An arginine projecting from a helix is the landmark of this site on methylated-DNA--[protein]-cysteine S-methyltransferase, a DNA repair protein. The binder is a nanobody, and residues are numbered sequentially along each chain. All structures and binding effects described here are computed predictions, not laboratory measurements.

Target sequence: MAEQHPQFFSYVYRLVSQVPKGKVVTYGQVAALLGAPRAARAVGTALRYLPPPLSRSVPWQRVINSSGGISIRGDVFRVDEQRLVLENEGIEFSRSGKVDLKKYQWTGPKQKIKTPRWAEW

Starting nanobody: QVQLVESGGGMVQPGGSLRLSCAASGFTFSKSIMSWVRRAPGKGPEWVSVIDRDEVLISYADSVEGRFTISRDNAKNTLYLQMNSLKPEDTALYYCARMNSNFSVVTWYWGQGTQVTVSS

Computed backbone of the complex, before any changes:
């Protein structure tokens, strides 16, 4: 039970590594795709504390909130850097600073992600 | 409780090799994200490498990529760092680190470190 947190973070990183350039996902979507639909906050924690060497292979910038906005709370997620990177990937932001999820939201991997059962969410 | 005991450090000449080990106890090693971190004299900590539980995600700092290899033996609760083509700038105290989380906060537990000195 207590040890499942680092294991869950590994699966977050593996799933996020599959998000294509030019697409985004939400924190809740990542949690749901991993079979833990109530764990959106844990997804945010995993990405906020992403070890820096993994940032080369885990495109944390492609994870945004459910309103299409960029999170301001994460020390690892600098808001101005995240927007610039997403714009360079071809993602457009509205005047209010939102991404159109209908246009850019990734539908998920073609193959289901095999995960352990997450008993406490 | 949680213990991380690093070993395998020493003095080597430039171009040499060393293999560091980290014996882990007091937690479920096979489910943990692990890292090597180093601290050179007068400098802050530098992430060297990270490995997930199943070796699916492995990454290295640019300064060591191609020369260092992280690995783990989950049956022996041991983390390794193979260091090849060592350079004087690799001189540092090397720590084994374990991710700890309660879903709200991540902290890292560090061992005592093992000294690596590369000089001619």
């Amino acid at each position: 039970m207590a040890e499942q947190h680092p294991q869950f973070f590994s699966y977050v990183y593996r799933l996020v590594s599959q998000v294509p350039k030019g697409k985004v996902v939400t924190y809740g979507q990542v949690a749901a795709l991993l079979g833990a639909p109530r764990a959106a906050r844990a997804v945010g924690t995993a990405l906020r504390y992403l070890p820096p060497p993994l940032s080369r292979s885990v495109p944390w910038q492609r994870v945004i909130n459910s309103s299409g906005g960029i999170s301001i709370r994460g020390d690892v997620f600098r808001v101005d850097e995240q927007r610039l990177v997403l714009e360079n990937e071809g993602i457009e932001f509205s005047r209010s600073g939102k991404v159109d999820l209908k246009k850019y939201q990734w539908t998920g991997p073609k193959q289901k992600i095999k995960t352990p059962r997450w008993a406490e969410w | 409780q949680v213990q991380l005991v690093e070993s395998g450090g020493g003095m080597v000449q430039p171009g040499g090799s060393l293999r560091l080990s980290c014996a882990a106890s007091g937690f479920t090693f096979s489910k943990s994200i692990m890292s090597w971190v180093r601290r050179a004299p007068g400098k802050g900590p530098e992430w060297v490498s990270v490995i997930d539980r199943d070796e699916v995600l492995i990454s290295y700092a640019d300064s060591v990529e191609g020369r260092f290899t992280i690995s783990r033996d989950n049956a022996k609760n041991t983390l390794y760092l193979q260091m090849n083509s060592l350079k004087p700038e690799d001189t540092a105290l090397y720590y084994c680190a374990r991710m700890n989380s309660n879903f709200s906060v991540v902290t890292w537990y560090w061992g005592q470190g093992t000294q690596v000195t590369v000089s001619s």

That arginine, the target's Arg14, forms salt bridges with Asp52 and Asp54 in the binder's CDR2. The target's Phe9 meets CDR1 and CDR3, while its stretch from Pro51 to Leu54 lies against binder Trp47, Val50, Ser59, Met99 and Trp108. Just beyond, target Arg56 pairs with Asp62 and Glu65 of the binder's framework. Each step edits the best nanobody so far, called the parent, and is compared with it.

## Step 1: Thr28Ser/Ser59Lys

What does Thr28Ser/Ser59Lys do? The variant is expected to be a much weaker binder. In the parent, Thr28 of CDR1 grazes target Glu3, while Ser59 of CDR2 hydrogen-bonds to the backbone of target Pro53 and touches Leu54. No reliable pose emerges afterward. Lysine may be too long for serine's place, but the edits cannot be separated.

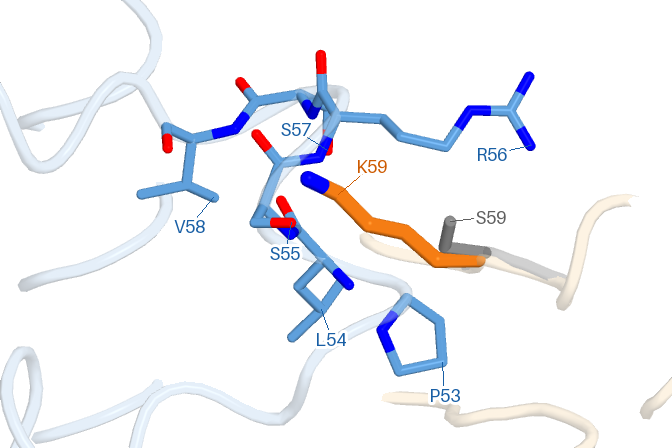
Ser59Lys, overlaid on the parent's pose, with the old side chain gray, the new one orange and target Pro53 to Val58 blue. Throughout, dashed lines are the polar contacts of just the one model drawn; the text follows the consensus of the predictions, so the two can differ.

## Step 2: Val106Asp

How does Val106Asp fare in CDR3? A much weaker binder is expected. Valine rests against target Phe9 and Tyr49, whereas the aspartate variant cannot be placed with confidence. Burying a charge against aromatic rings probably costs too much.

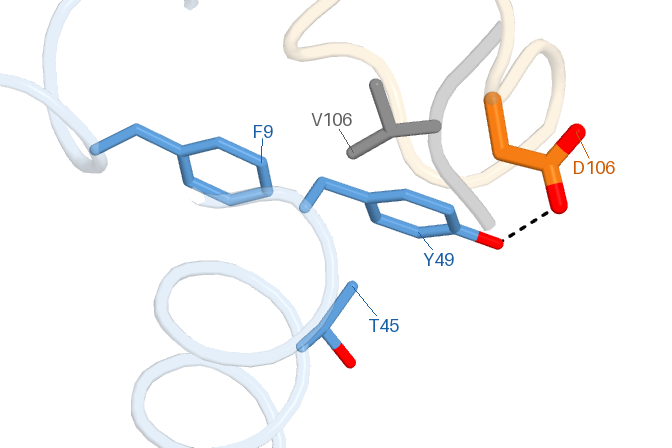
Val106Asp beside target Phe9, Thr45 and Tyr49.

## Step 3: Ile33Val

What follows from Ile33Val in CDR1? This design is expected to be a far weaker binder. Isoleucine contacts target Phe9 and Tyr13, and with valine the pose becomes uncertain. The extra carbon may be needed to fill the space beside those rings.

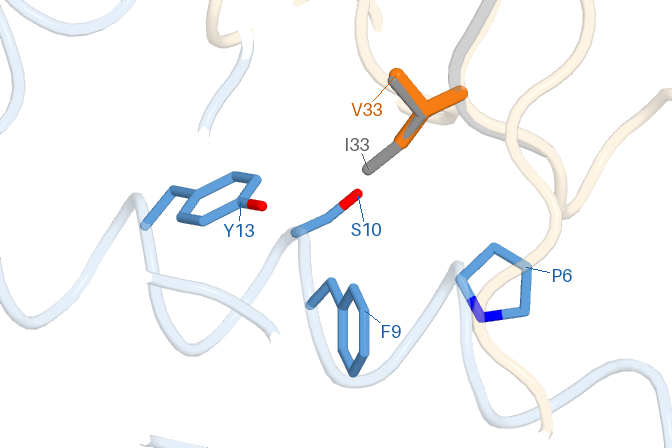
Ile33Val, overlaid on the parent's pose, near target Phe9, Ser10 and Tyr13.

## Step 4: Lys31Leu/Asp52Arg

What comes of Lys31Leu/Asp52Arg? The pair is expected to give a much weaker binder, with no dependable pose. The parent's Lys31 only brushes target Glu3, Pro6 and Gln7, but its Asp52 pairs with target Arg14. Repulsion between arginines is a plausible cause, though neither edit is isolated.

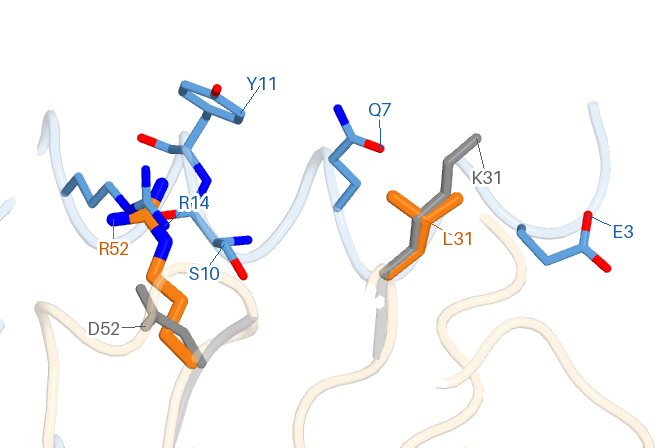
Lys31Leu/Asp52Arg, overlaid on the parent's pose, near target Gln7 and Arg14.

## Step 5: Leu57Phe

How does Leu57Phe affect the design? The expectation is a much weaker binder. This CDR2 leucine nestles against target Tyr13 and Arg14, and the variant finds no convincing placement. A rigid ring may not fit there.

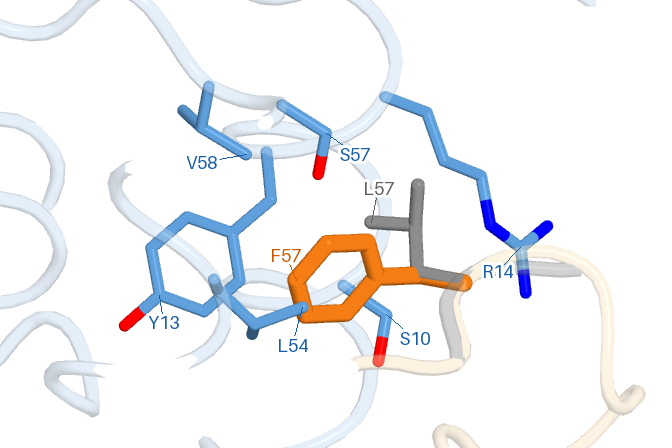
Leu57Phe, overlaid on the parent's pose, among target Tyr13, Arg14 and Leu54.

## Step 6: Lys31Asp

What does reversing a CDR1 charge with Lys31Asp do? The variant is expected to be a stronger binder and becomes the parent. Where lysine skimmed the target, aspartate settles against Gln7. Elsewhere, binder Arg53 gains a hydrogen bond to target Tyr11 and binder Asp54 closes on target Arg14, although binder Tyr60 loses its backbone hydrogen bond to target Arg56. The shorter, acidic side chain may help neighboring CDR2 seat on the helix.

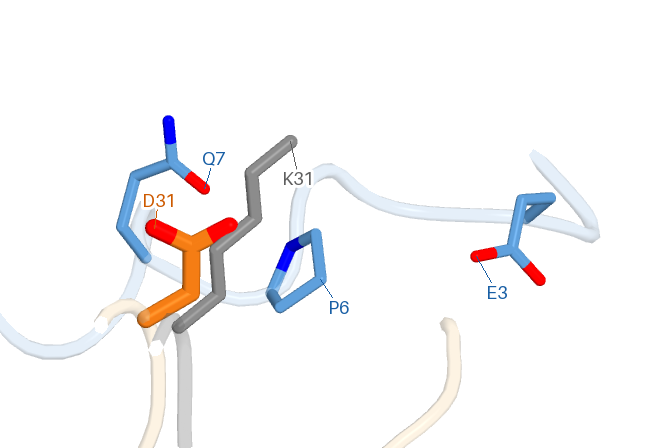
Lys31Asp beside target Glu3, Pro6 and Gln7.

## Step 7: Val56Phe

What happens with Val56Phe in CDR2? A stronger binder is expected, and the edit is carried forward. Both side chains lean on target Arg14, and binder Arg53 now hydrogen-bonds to target Gln7. An aromatic face plausibly suits arginine's flat, charged group better than valine does.

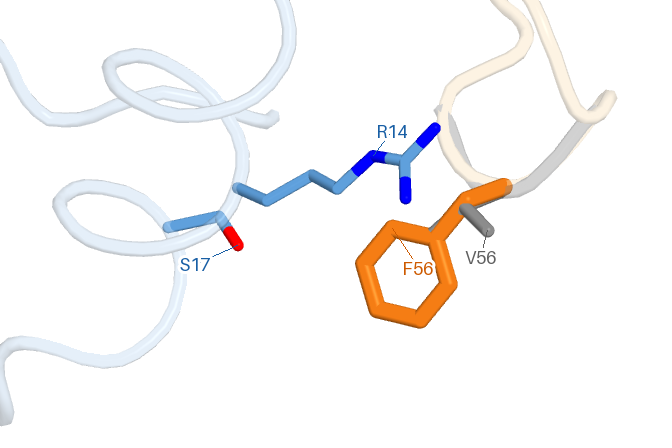
Val56Phe beside target Arg14 and Ser17.

## Step 8: Leu57Ile

Does exchanging isomers with Leu57Ile matter? It is expected to make a much weaker binder. Leucine in this parent contacts target Tyr13, while isoleucine also reaches target Arg14 and Leu54, so the contacts do not explain the drop. Together with step 5, this suggests a need for leucine's particular shape.

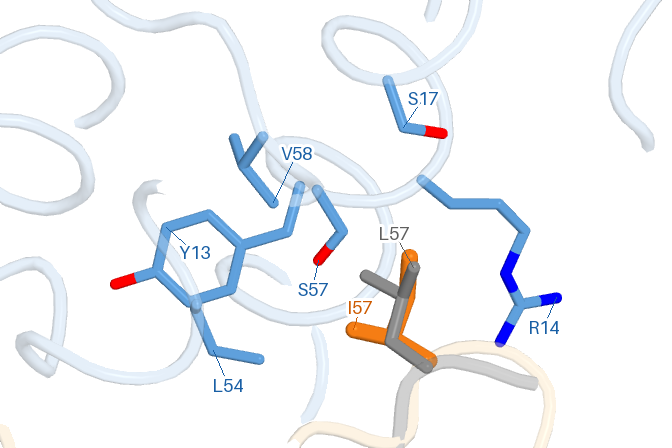
Leu57Ile among target Tyr13, Arg14 and Leu54.

## Step 9: Ser59Met

How does Ser59Met compare with the parent? It is expected to be a far weaker binder, and its pose is unresolved. Methionine lacks the hydroxyl that can bond to the backbone of target Pro53, and its length may crowd that spot.

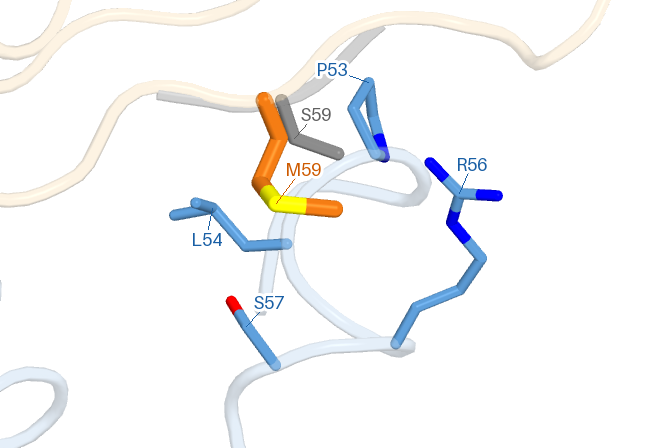
Ser59Met near target Pro53, Leu54, Arg56 and Ser57.

## Step 10: Ile33Tyr/Phe56Asn

What results from Ile33Tyr/Phe56Asn? A much weaker binder is expected, without a trustworthy pose. The parent's Ile33 meets target Phe9, Ser10 and Tyr13, and its Phe56 covers target Arg14. Tyrosine could overfill the first site and asparagine could leave the second exposed. Either or both may be responsible.

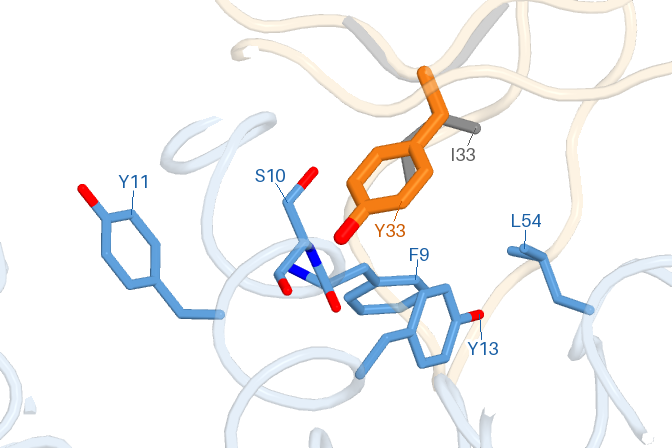
Ile33Tyr, overlaid on the parent's pose, near target Phe9, Ser10 and Tyr13.

## Step 11: Asp31Ser

What is the effect of Asp31Ser? The variant is expected to be a weaker binder. Serine touches target Gln7 as aspartate does, but binder Arg53 loses its hydrogen bond to that glutamine. The negative charge may help position Arg53.

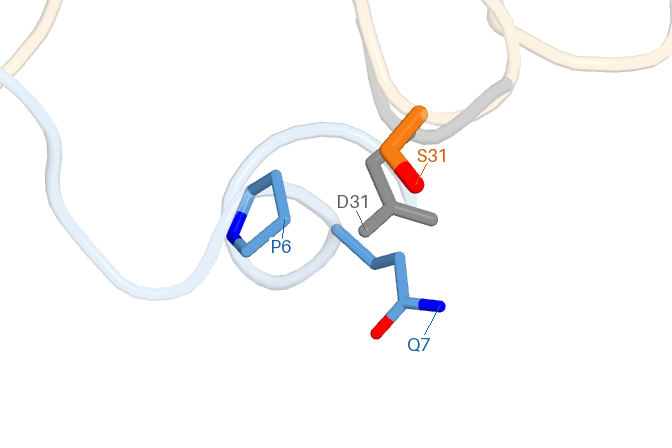
Asp31Ser beside target Pro6 and Gln7.

## Step 12: Ser59Val

How does Ser59Val turn out? A weaker binder is expected. Valine stays against target Pro53 and Leu54 but gives up serine's hydrogen bond, a likely source of the cost. Binder Val50 also leaves target Pro51, and binder Arg53 no longer hydrogen-bonds to target Gln7.

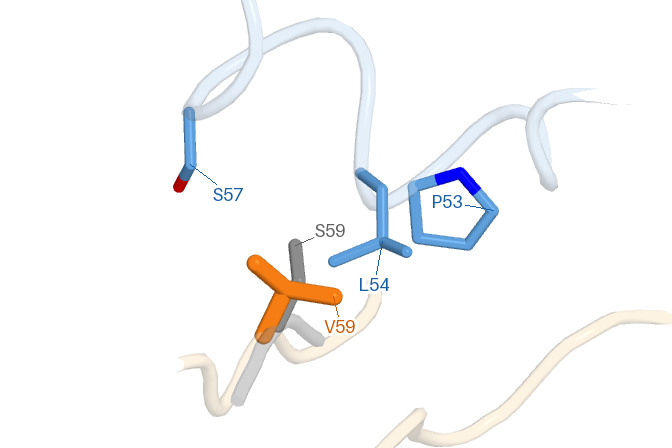
Ser59Val beside target Pro53, Leu54 and Ser57.

## Step 13: Asp52Ala/Leu57Lys

What does Asp52Ala/Leu57Lys bring? The design is expected to be a much weaker binder and has no reliable placement. Alanine cannot keep the salt bridge to target Arg14, while lysine puts positive charge near that arginine, where leucine lay against target Tyr13. Both look unfavorable, but their shares are unknown.

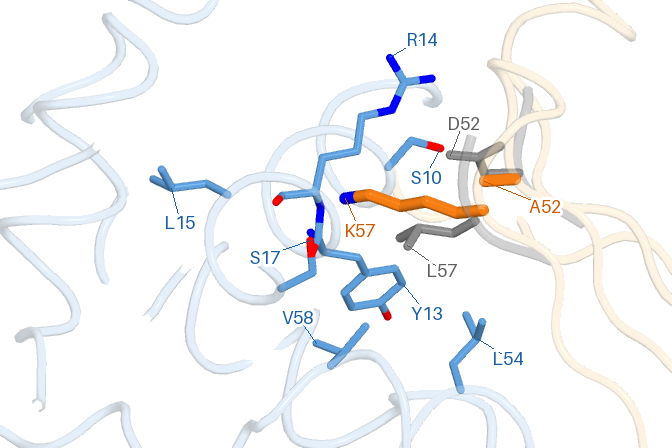
Asp52Ala/Leu57Lys, overlaid on the parent's pose, around target Tyr13 and Arg14.

## Step 14: Ser101Lys

Where does Ser101Lys in CDR3 lead? The expectation is a far weaker binder. Serine sits against target Phe9, and with lysine the pose is in doubt. A long, charged side chain probably fits poorly beside the ring.

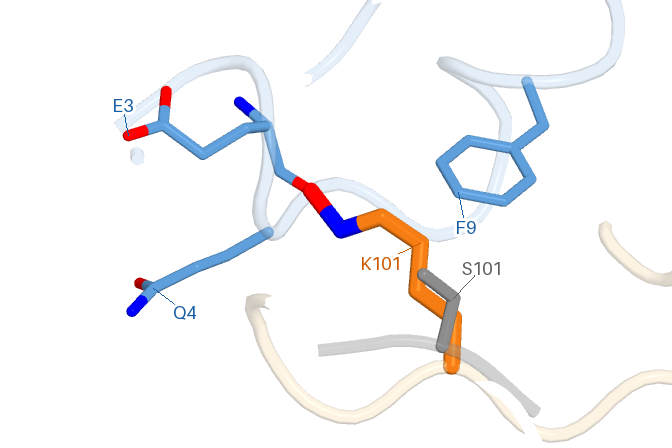
Ser101Lys near target Glu3, Gln4 and Phe9.

## Step 15: Ser59Ile

What about Ser59Ile? It is expected to yield a much weaker binder. Isoleucine touches target Ser57 as well as Pro53 and Leu54, but the hydrogen bond disappears. Binder Val50 parts from target Pro51, and binder Phe103 from target Phe9. Since valine costs less than isoleucine or methionine, bulk seems to compound the missing hydroxyl.

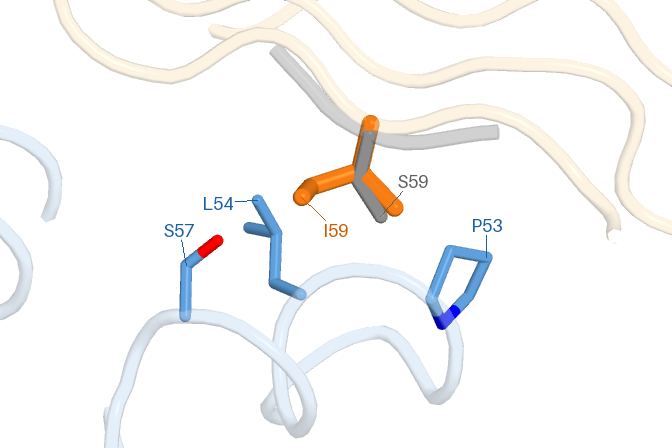
Ser59Ile beside target Pro53, Leu54 and Ser57.

## Step 16: Asp31Lys/Val106Ala

How does Asp31Lys/Val106Ala perform? It is expected to be a weaker binder. Position 31 still meets target Gln7, and position 106 still meets target Phe9 and Tyr49. However, binder Ile33 and Phe103 lose touch with Phe9, and binder Arg53 with target Ser10. Step 6 suggests that lysine contributes, while alanine's own effect is not isolated.

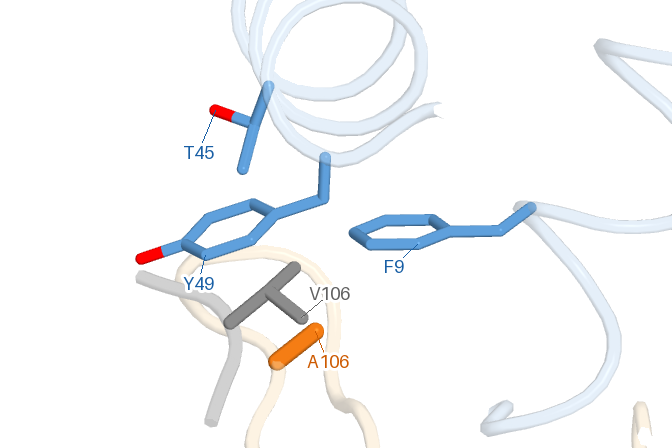
Val106Ala beside target Phe9, Thr45 and Tyr49.

## Step 17: Arg53Phe/Val105Gly

What does Arg53Phe/Val105Gly produce? The variant is expected to be a stronger binder, and both edits are kept. In CDR2, phenylalanine retains arginine's contact with target Gln7 and Ser10 and extends to Tyr11 and Arg14. Binder Asp31 takes over hydrogen bonding to Gln7. In CDR3, position 105 only skims target Thr45 and Tyr49, before and after. Binder Ile33 and Met99 release target Phe9, and binder Phe103 releases target Phe8. Broader coverage of the helix may outweigh those losses, but glycine could also help by relaxing its loop.

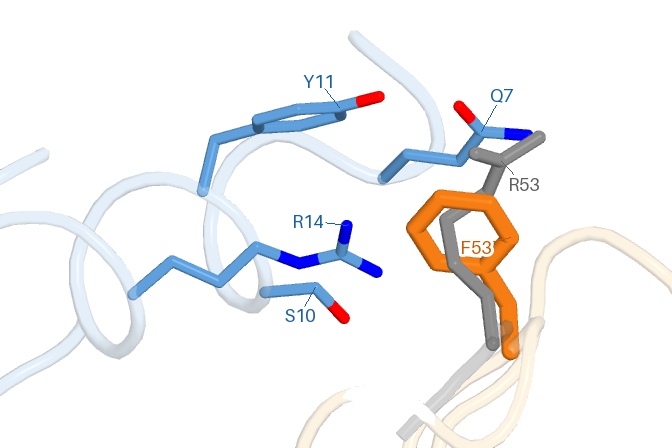
Arg53Phe among target Gln7, Ser10, Tyr11 and Arg14.

## The resulting design

The best design of the series comes from step 17 and carries Lys31Asp/Arg53Phe/Val56Phe/Val105Gly. It is expected to be a much stronger binder than the start, and its interface is confidently predicted.

Final nanobody: QVQLVESGGGMVQPGGSLRLSCAASGFTFSDSIMSWVRRAPGKGPEWVSVIDFDEFLISYADSVEGRFTISRDNAKNTLYLQMNSLKPEDTALYYCARMNSNFSGVTWYWGQGTQVTVSS

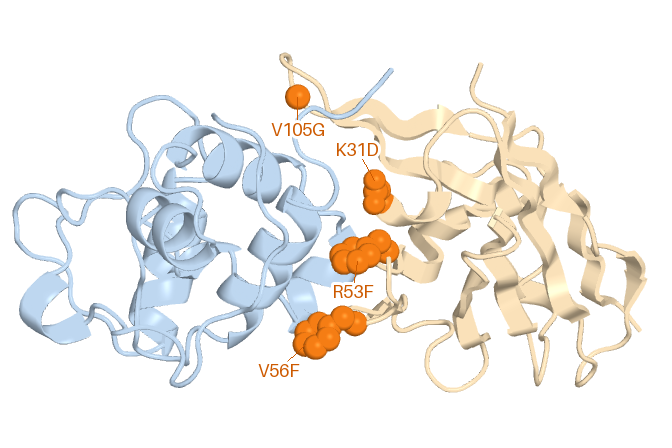
The final complex, with the target pale blue, the binder pale orange and side chains that differ from the start as orange spheres.

## What this target wants

Around target Arg14, the predictions favor acids at binder positions 52 and 54 and an aromatic ring at 56. Phenylalanine at 53 is also favored, though seen only alongside Gly105. Facing target Gln7, aspartate at binder position 31 is preferred to serine or lysine.

Against the target's Phe9, Tyr13 and Tyr49, they favor well-fitted aliphatic side chains, namely binder Ile33, Leu57 and Val106, plus the small Ser101. At the target's proline-rich stretch, they favor serine at binder position 59, compact and able to hydrogen-bond to the backbone. The binder's tryptophans and framework salt bridges in that region persist but are never varied.

The changes to avoid, by these predictions, are positive charge near target Arg14, charged side chains against target Phe9, bulk at binder position 59, and even conservative reshaping of binder Ile33 or Leu57.